Fitting a helical minibinder to a MarR family regulator

An oily protein surface bordered by charges poses a double problem: a binder must cover the nonpolar side chains closely without burying polar groups that have no partner. The site on this MarR family transcriptional regulator from Flammeovirgaceae was such a surface, with helices rich in isoleucine and phenylalanine and with lysines and glutamate nearby.

Target sequence: MEIEKLLFEVIDFISKSTKENKESVLSEDEFSKLTINQYYYLDLIDRLGKPTFTELAEVLQITKPSVSAIVNKLVDKGYIIKVQSEDDQRSYNLHVTDKGKTIIEAENKIYRAFALHIRNTLNENELTNFSIILEKILKNLPR

The starting binder, 64 residues forming two helices: SFNKEEATILIALFLILKEITEEFIEELEAKGPEEYEDVIDYLKQKAQLHYDAAKQIYEEYLAQ

Predicted structure:
């Protein structure tokens, strides 16, 4: 597993666990723009390469109405557009807009810069030890 | 719970991540914050989450 993906998973897990254990004092409207869950869907749509609602529902193993609710919010915000499928006129392919790609790229830039910083700071032995420590931390995270 | 070494490394990682996130926010603000408002707001939320994670790890270490 690449070190940048490992670090992202640790940070994401800790952030989700902390949020789940606290009653939010902020509404979804007050967080204003993009939740971590909405980012996950946006990034997944980009990686899948213009999927349909059905393909997304299958990958995520949730219902089409559940996928539709999140996707429509991303469409309303201008991150996704629906394009009628060439193969089936009642089906739509989901395209990430330039605005949506900017957010995905910003996220990726942060973790790539962080990973480069670590690689440039640590020698080969230190990187090996760092990876072992991160794996130990992951195995001991609360459930 | 975390031992001292584990806590120190995690705290440092989260604070470095916060710093890098804030540098990128500054870059976007310099380009015209109104055009990037959604991205800036999202990244500010991430920077706060990085800080909160570091603080939580530190507090958990002290509590043991």
């Amino acid at each position: 597993m690449e070190i940048e993906k490992l670090l992202f998973e640790v940070i994401d897990f800790i952030s989700k666990s902390t949020k789940e254990n606290k009653e939010s004092v902020l509404s979804e409207d007050e967080f204003s723009k993009l939740t971590i869950n909405q980012y996950y869907y946006l990034d997944l749509i980009d990686r899948l390469g213009k999927p349909t609602f059905t393909e997304l529902a299958e990958v995520l193993q949730i219902t089409k109405p559940s996928v539709s609710a999140i996707v429509n919010k991303l469409v309303d915000k201008g991150y996704i557009i629906k394009v009628q499928s060439e193969d089936d006129q009642r089906s739509y392919n989901l395209h990430v807009t330039d605005k949506g790609k900017t957010i995905i790229e910003a996220e990726n830039k942060i973790y790539r810069a962080f990973a480069l910083h670590i690689r440039n700071t640590l020698n080969e032995n230190e990187l090996t030890n760092f990876s072992i420590i991160l794996e130990k931390i992951l195995k001991n995270l609360p459930r | 719970s975390f031992n001292k070494e584990e806590a120190t490394i995690l705290i440092a990682l989260f604070l470095i991540l916060k710093e890098i996130t804030e540098e990128f926010i500054e870059e976007l603000e310099a380009k015209g914050p109104e055009e990037y408002e959604d991205v800036i707001d999202y990244l500010k939320q991430k920077a706060q989450l990085h800080y909160d994670a570091a603080k939580q790890i530190y507090e958990e270490y002290l509590a043991q």

All structures were predicted, and every binding outcome was computed from their interfaces rather than measured. Each variant was built on the current lead, the best design up to that point, and compared with it.

The first variant carried Asp41Glu and Lys46Asn in the binder's second helix. Asp41 had no stable contact, while Lys46 formed a salt bridge with target Glu107 and lay against Tyr111. Predicted binding was greatly improved, and this became the current lead. Asn46 hydrogen-bonded to Glu107, Glu41 found no partner, and the binder shifted, bringing its Phe2 onto target Ile14 and its Gln56 onto target Thr18. The new seating may have mattered more than either side chain.

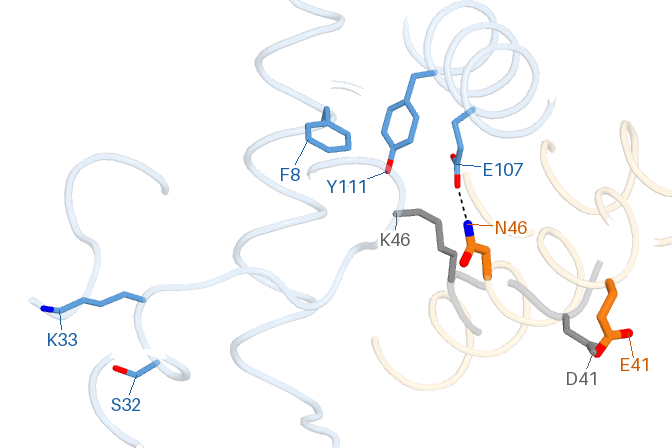
Lys46Asn and Asp41Glu near target Lys33, Glu107 and Tyr111, with old side chains gray, new ones orange and target residues blue. Throughout, dashed lines are the polar contacts of just the one model drawn; the description keeps to bonds found in a majority of the models.

Next came Leu17Ile, Glu41Asp and Ala53Thr. Leu17, on the first helix, sat among target Ile11, Tyr111 and Phe114; Glu41 was free, and Ala53 grazed target Thr18. The variant scored far below the lead. It could not be placed reliably on the target, so there were no contacts to explain why.

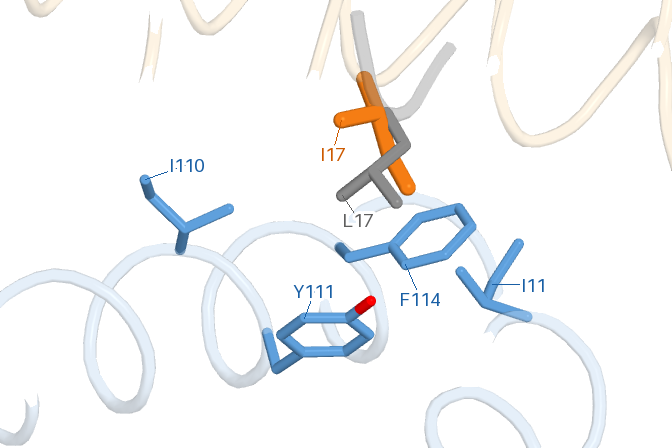
Leu17Ile, overlaid on the earlier pose, with target Ile11, Ile110, Tyr111 and Phe114.

Leu17Met was combined with Leu10Glu and Tyr42Phe. Leu10 covered target Ile14 and Ile137, and Tyr42 rested on target Ile103 and Glu107, hydrogen-bonding to the latter. Predicted affinity was much lower, with no dependable pose. A carboxylate between isoleucines would be costly to bury, although the other changes could also have contributed.

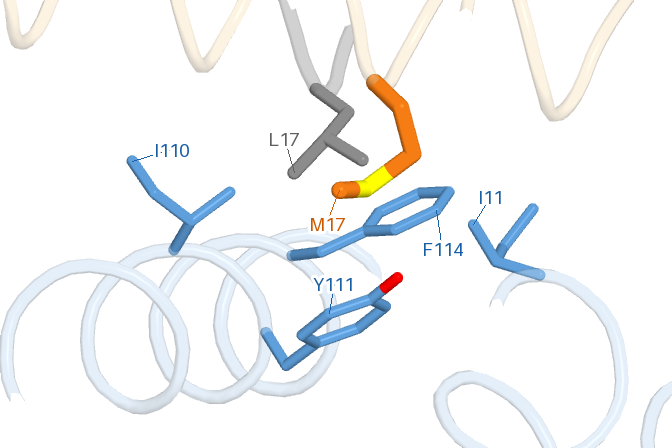
Leu17Met with target Ile11, Ile110, Tyr111 and Phe114.

Phe2Tyr and Leu17Phe altered the loop residue touching target Ile14 and the leucine beside target Tyr111 and Phe114. The pair was predicted to be very damaging, and the binding arrangement became uncertain. Either an added hydroxyl near nonpolar surface or a rigid ring at position 17 might have been responsible.

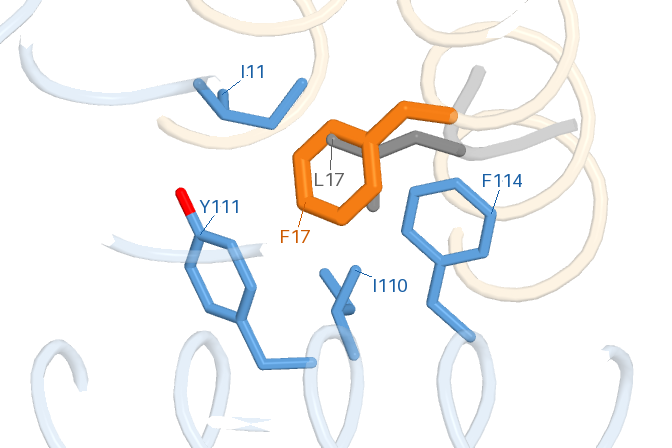
Leu17Phe with target Ile11, Ile110, Tyr111 and Phe114.

Asp38Leu and Tyr42Val replaced two polar partners: Asp38 paired with target Lys99, and Tyr42 with target Glu107. Predicted binding was reduced. Leu38 lay against Lys99 and Ile103, while Val42 reached only Ile103. The added nonpolar contact apparently did not repay the loss of the salt bridge, the hydrogen bond and the ring.

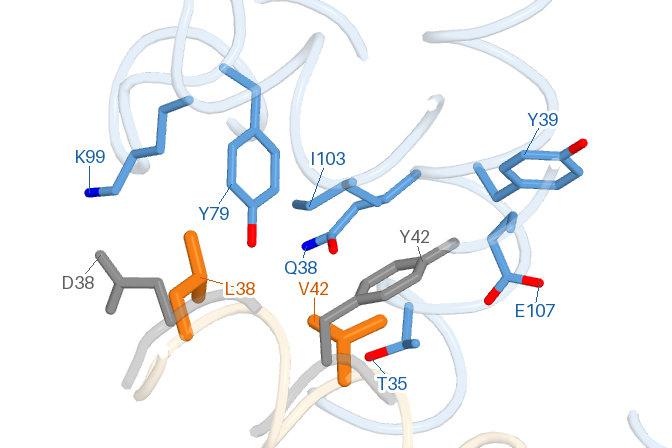
Tyr42Val and Asp38Leu near target Tyr79, Lys99, Ile103 and Glu107.

Leu17Phe returned alongside Phe2Trp and Ile20Leu. Phe2 and Leu17 held their nonpolar contacts as before, and Ile20 spanned target Ile110, Ala113 and Phe114. This combination was predicted to weaken binding greatly. Phe17 added target Ile110 to its neighbors, but Leu20 kept only Phe114, Trp2 had no lasting contact, and binder Ile16 and Leu43 lost target His117 and Ile110, respectively. A gain at one position seemed to disturb the fit around it.

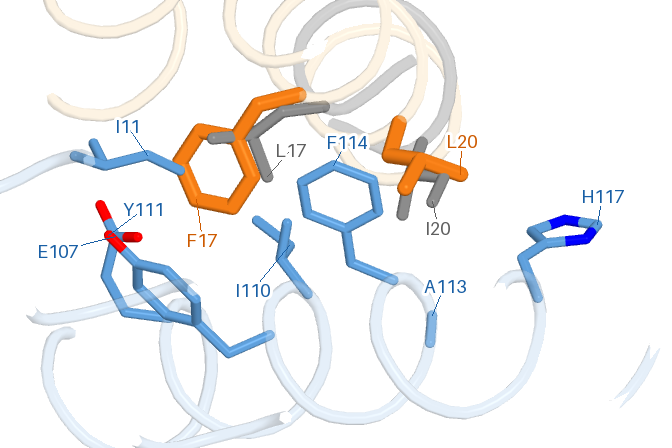
Leu17Phe and Ile20Leu with target Ile11, Ile110, Ala113 and Phe114.

Tyr42Arg, Gln45His and Gln56Phe all lay on the second helix. Tyr42 contacted target Ile103 and Glu107, Gln45 brushed target Lys77, and Gln56 met target Thr18. The variant scored far below the lead and yielded no trustworthy complex. Arginine could in principle pair with Glu107, but it might have been a poor substitute for a ring against Ile103.

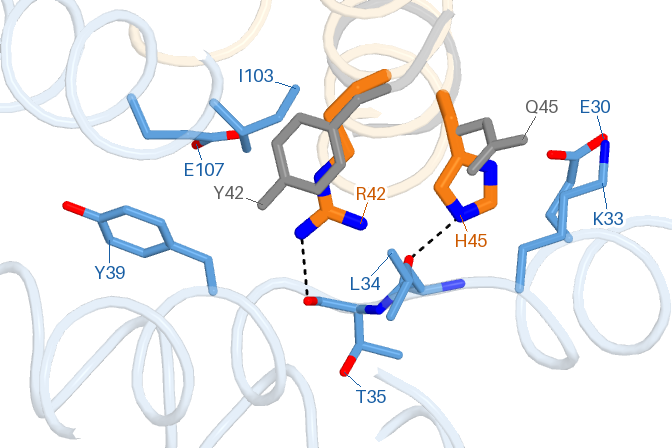
Tyr42Arg and Gln45His near target Lys33, Tyr39, Ile103 and Glu107.

Leu17Val and Asp38Gln shortened the side chain facing target Ile11, Tyr111 and Phe114 and neutralized the partner of target Lys99. Predicted affinity was sharply lower, and the pose was unresolved. An underfilled pocket and a missing salt bridge were both plausible causes.

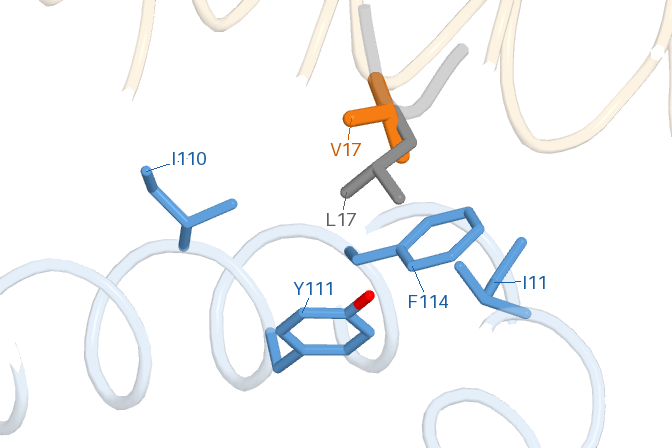
Leu17Val, overlaid on the earlier pose, with target Ile11, Ile110, Tyr111 and Phe114.

Leu17Ile and Ala53Thr were then tried with Val39Thr. Leu17 still occupied its pocket, Ala53 only skimmed target Thr18, and Val39 touched target Thr102 and Ile103. The set was predicted to be advantageous and became the current lead. Ile17 kept the leucine's partners and added target Ile110, Thr53 reached target Ile14, and Thr39 retained the valine's contacts. Binder Leu13 also gained target Leu134. Closer packing may have helped, yet the same changes at 17 and 53 had fared badly with Glu41Asp in place of Val39Thr, so neither could be called beneficial alone.

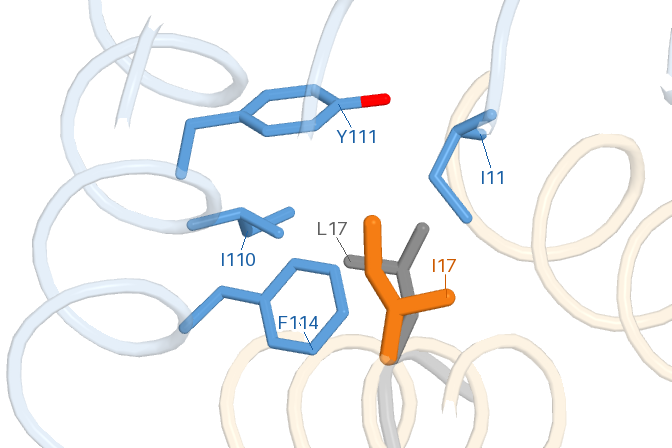
Leu17Ile with target Ile11, Ile110, Tyr111 and Phe114.

Ile17Trp and Ile20Met changed the isoleucines that shared target Ile110 and Phe114. Together they were predicted to weaken binding severely. Trp17 extended to target Ile36 and Met20 to target His117, but both left Ile110, as did binder Thr21. The bulkier pair probably kept the first helix from settling against that residue.

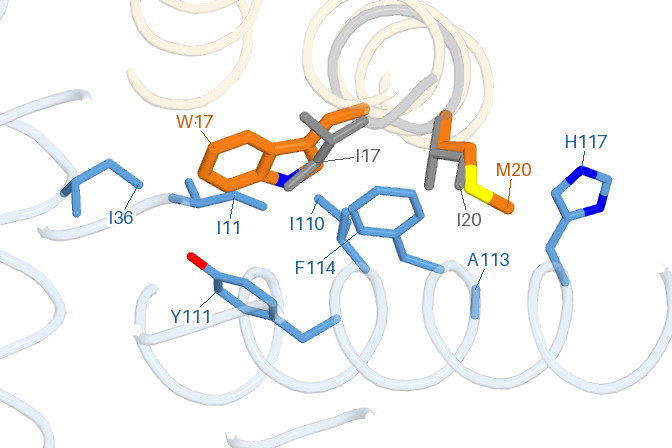
Ile17Trp and Ile20Met with target Ile36, Ile110, Phe114 and His117.

Another variant carried Phe14His, Glu26Arg and Thr53Ala. Phe14 covered target Ile11 and Ile14, Thr53 also touched Ile14, and Glu26 had no regular partner. Predicted binding was greatly reduced. His14 made only glancing contacts, Ala53 and Arg26 made no stable ones, and binder Ile9 lost target Phe130 and Ile133. Uncovering the target's isoleucines was a likely cost.

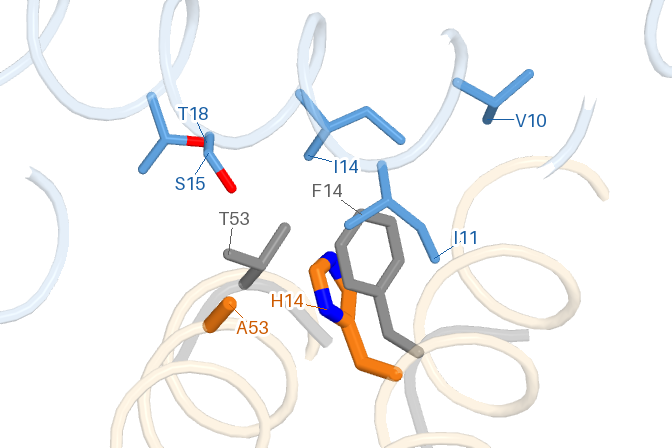
Phe14His and Thr53Ala near target Ile11, Ile14, Ser15 and Thr18.

Ile20Val trimmed the residue lying on target Ile110, Ala113 and Phe114, while Thr53Trp enlarged the one against target Ile14. The result scored far below the lead, without a credible pose. A gap at one site or crowding at the other could have accounted for it.

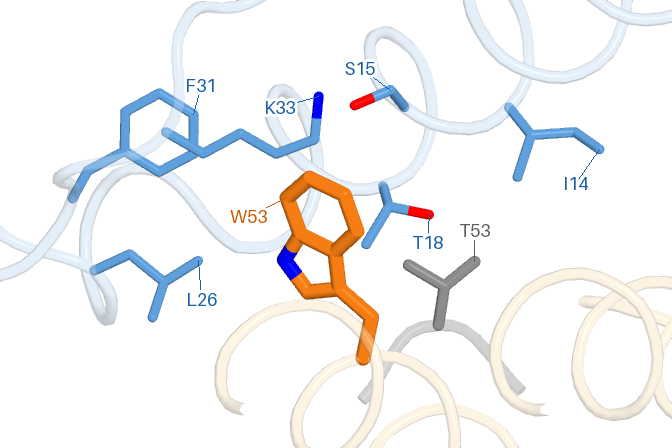
Thr53Trp near target Ile14, Ser15 and Thr18.

Leu10Tyr, Ile17Leu and Phe24Leu ran along the first helix. Leu10 touched target Ile137, Ile17 filled its pocket, and Phe24 covered target Ala106, Lys109 and Ile110. Predicted affinity was far lower. The binder moved: Tyr10 kept Ile137, but Leu17 lost target Ile11 and Ile110, Leu24 lost Lys109, and binder Leu13 left target Leu7 and Leu134. All the new residues could pack against nonpolar surface, which suggested that shape mattered too.

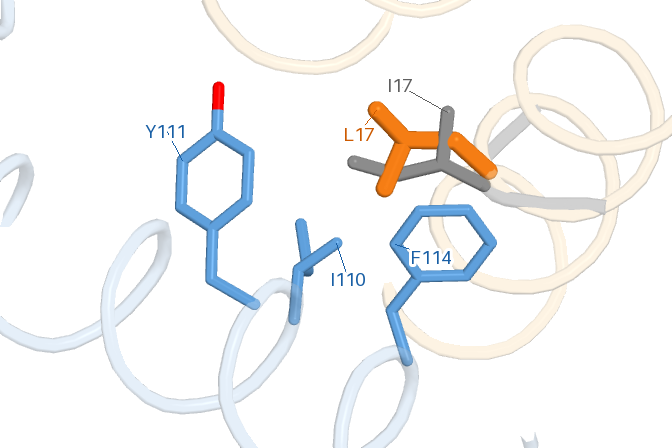
Ile17Leu, with the old binder overlaid on the new pose, beside target Ile110, Tyr111 and Phe114.

Glu6Asn, Leu13Val and Gln56Asn each shortened a side chain. Glu6 lay on target Ile137, Leu13 nestled among target Leu7, Phe114, Phe130 and Leu134, and Gln56 hydrogen-bonded to target Thr18. The changes were predicted to be highly damaging, and no reliable placement emerged. Valine may have been too short for the cluster that Leu13 filled.

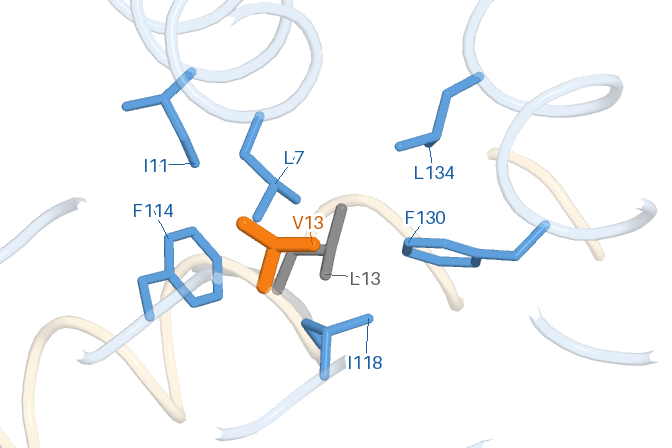
Leu13Val, overlaid on the earlier pose, with target Leu7, Phe114, Phe130 and Leu134.

Phe2Ile, Leu10Ile and Ile57Glu followed. Phe2 bridged target Ile14 and Leu141, Leu10 met target Ile137, and Ile57 touched Ile14. Predicted binding fell steeply. Ile2 disengaged, Ile10 traded Ile137 for Ile14, and Glu57 remained against Ile14. The likely penalties were lost packing near the target's C-terminus and a charge beside nonpolar surface.

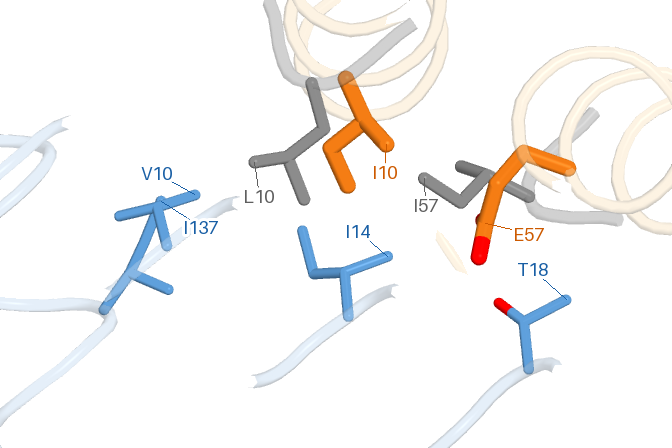
Leu10Ile and Ile57Glu near target Val10, Ile14 and Ile137.

Tyr42Asn came with Thr53Ser and Ile57Tyr. Tyr42 engaged target Ile103 and Glu107, and the other two flanked target Ile14. This variant scored well below the lead, a large drop that left its position on the target undefined. Asparagine and serine offered less packing surface, though the tyrosine at 57 could equally have interfered.

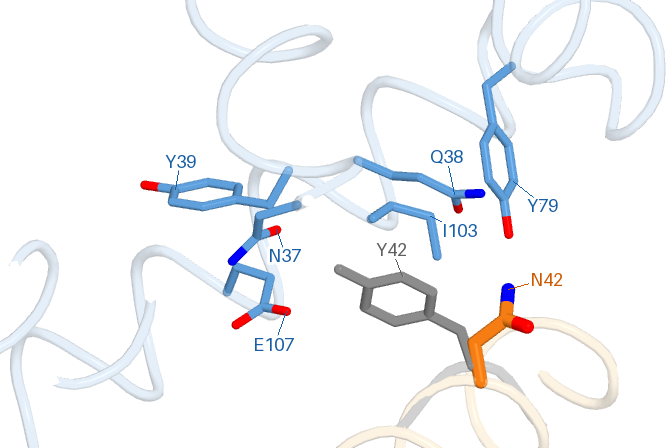
Tyr42Asn, overlaid on the earlier pose, near target Tyr39, Ile103 and Glu107.

Leu43Phe and Leu49Phe put rings on the second helix, where Leu43 touched target Ala106 and Ile110, and Leu49 target Ser15. Predicted affinity was much lower. Phe43 added target Glu107 and Phe49 added target Lys19 and Ile36, but binder Leu13, Ile17 and Ile20 lost target Leu134, Ile11 and Ile110, respectively. The rings may have propped the first helix away from its pockets.

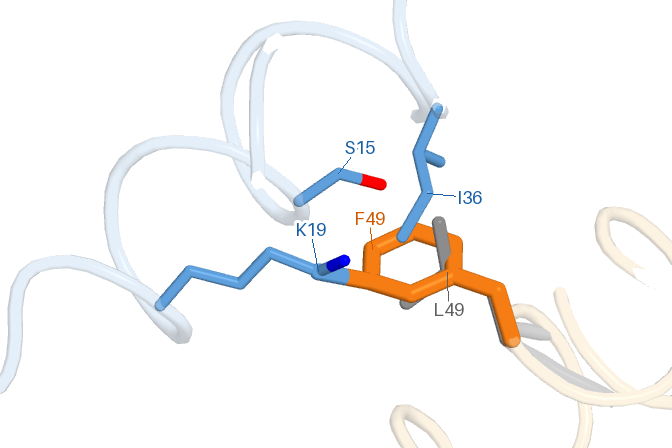
Leu49Phe with target Ser15, Lys19 and Ile36.

Pro33Lys was joined by two reversions, Glu41Asp and Asn46Lys. Binder Pro33 and Glu41 had no persistent contacts, and Asn46 hydrogen-bonded to target Glu107. The variant was predicted to strengthen binding and became the current lead. Lys46 restored the Glu107 salt bridge and touched target Ile36, while Asp41 hydrogen-bonded to the backbone of target Lys33. Binder Asp38 gained a hydrogen bond to target Tyr79, and Tyr42 reached target Ile36 and Tyr39; the binder's new Lys33 stayed unengaged. Because the opposite changes at 41 and 46 had helped earlier, their value probably depended on the surrounding sequence and pose.

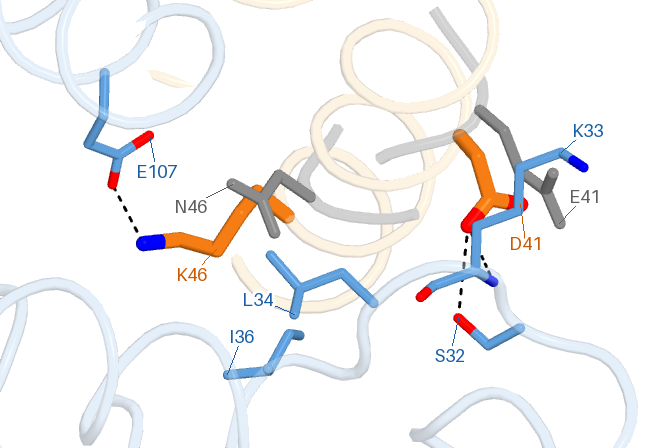
Asn46Lys and Glu41Asp near target Lys33, Ile36 and Glu107.

That variant was the best overall. It scored far above the start, with a confidently predicted interface, and differed from it only by Leu17Ile, Pro33Lys, Val39Thr and Ala53Thr.

Final sequence: SFNKEEATILIALFLIIKEITEEFIEELEAKGKEEYEDTIDYLKQKAQLHYDTAKQIYEEYLAQ

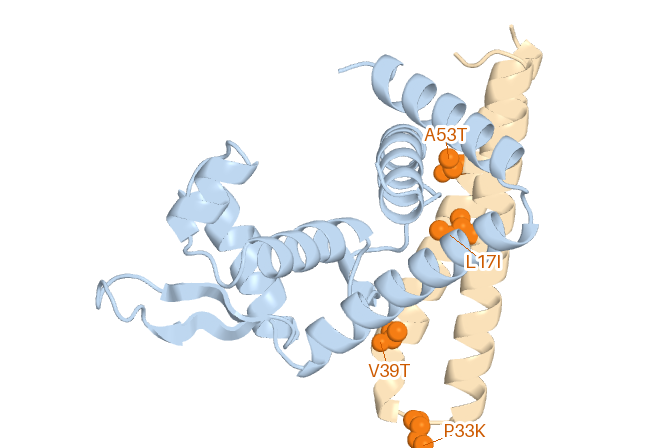
The final complex, with the target pale blue, the binder pale orange and side chains differing from the start as orange spheres.

Since changes always came in groups, the preferences of individual positions remained inferences. The predictions favored a closely fitted nonpolar face on the first helix: Leu13, Ile17 and Ile20 around target Phe114, Phe14 over target Ile11 and Ile14, Phe24 on target Ile110, and Phe2 and Leu10 bridging target Ile14 to the C-terminal helix and tail. On the second helix they favored Tyr42 against target Ile36, Tyr39 and Ile103, leucines at 43 and 49, and a small threonine at 53 beside target Ile14 and Thr18. Polar groups belonged at the border, with Asp38 facing target Lys99 and Tyr79, Asp41 meeting the target's loop backbone, and a hydrogen-bond donor at 46 for target Glu107.

The predictions disfavored variants with larger aromatics at 17, 43, 49 or 53, shortened side chains at 13, 17 or 20, charges against target Ile14, or any tested replacement of Tyr42. Extra contacts at one position tended to be a poor trade when the first helix lost its own.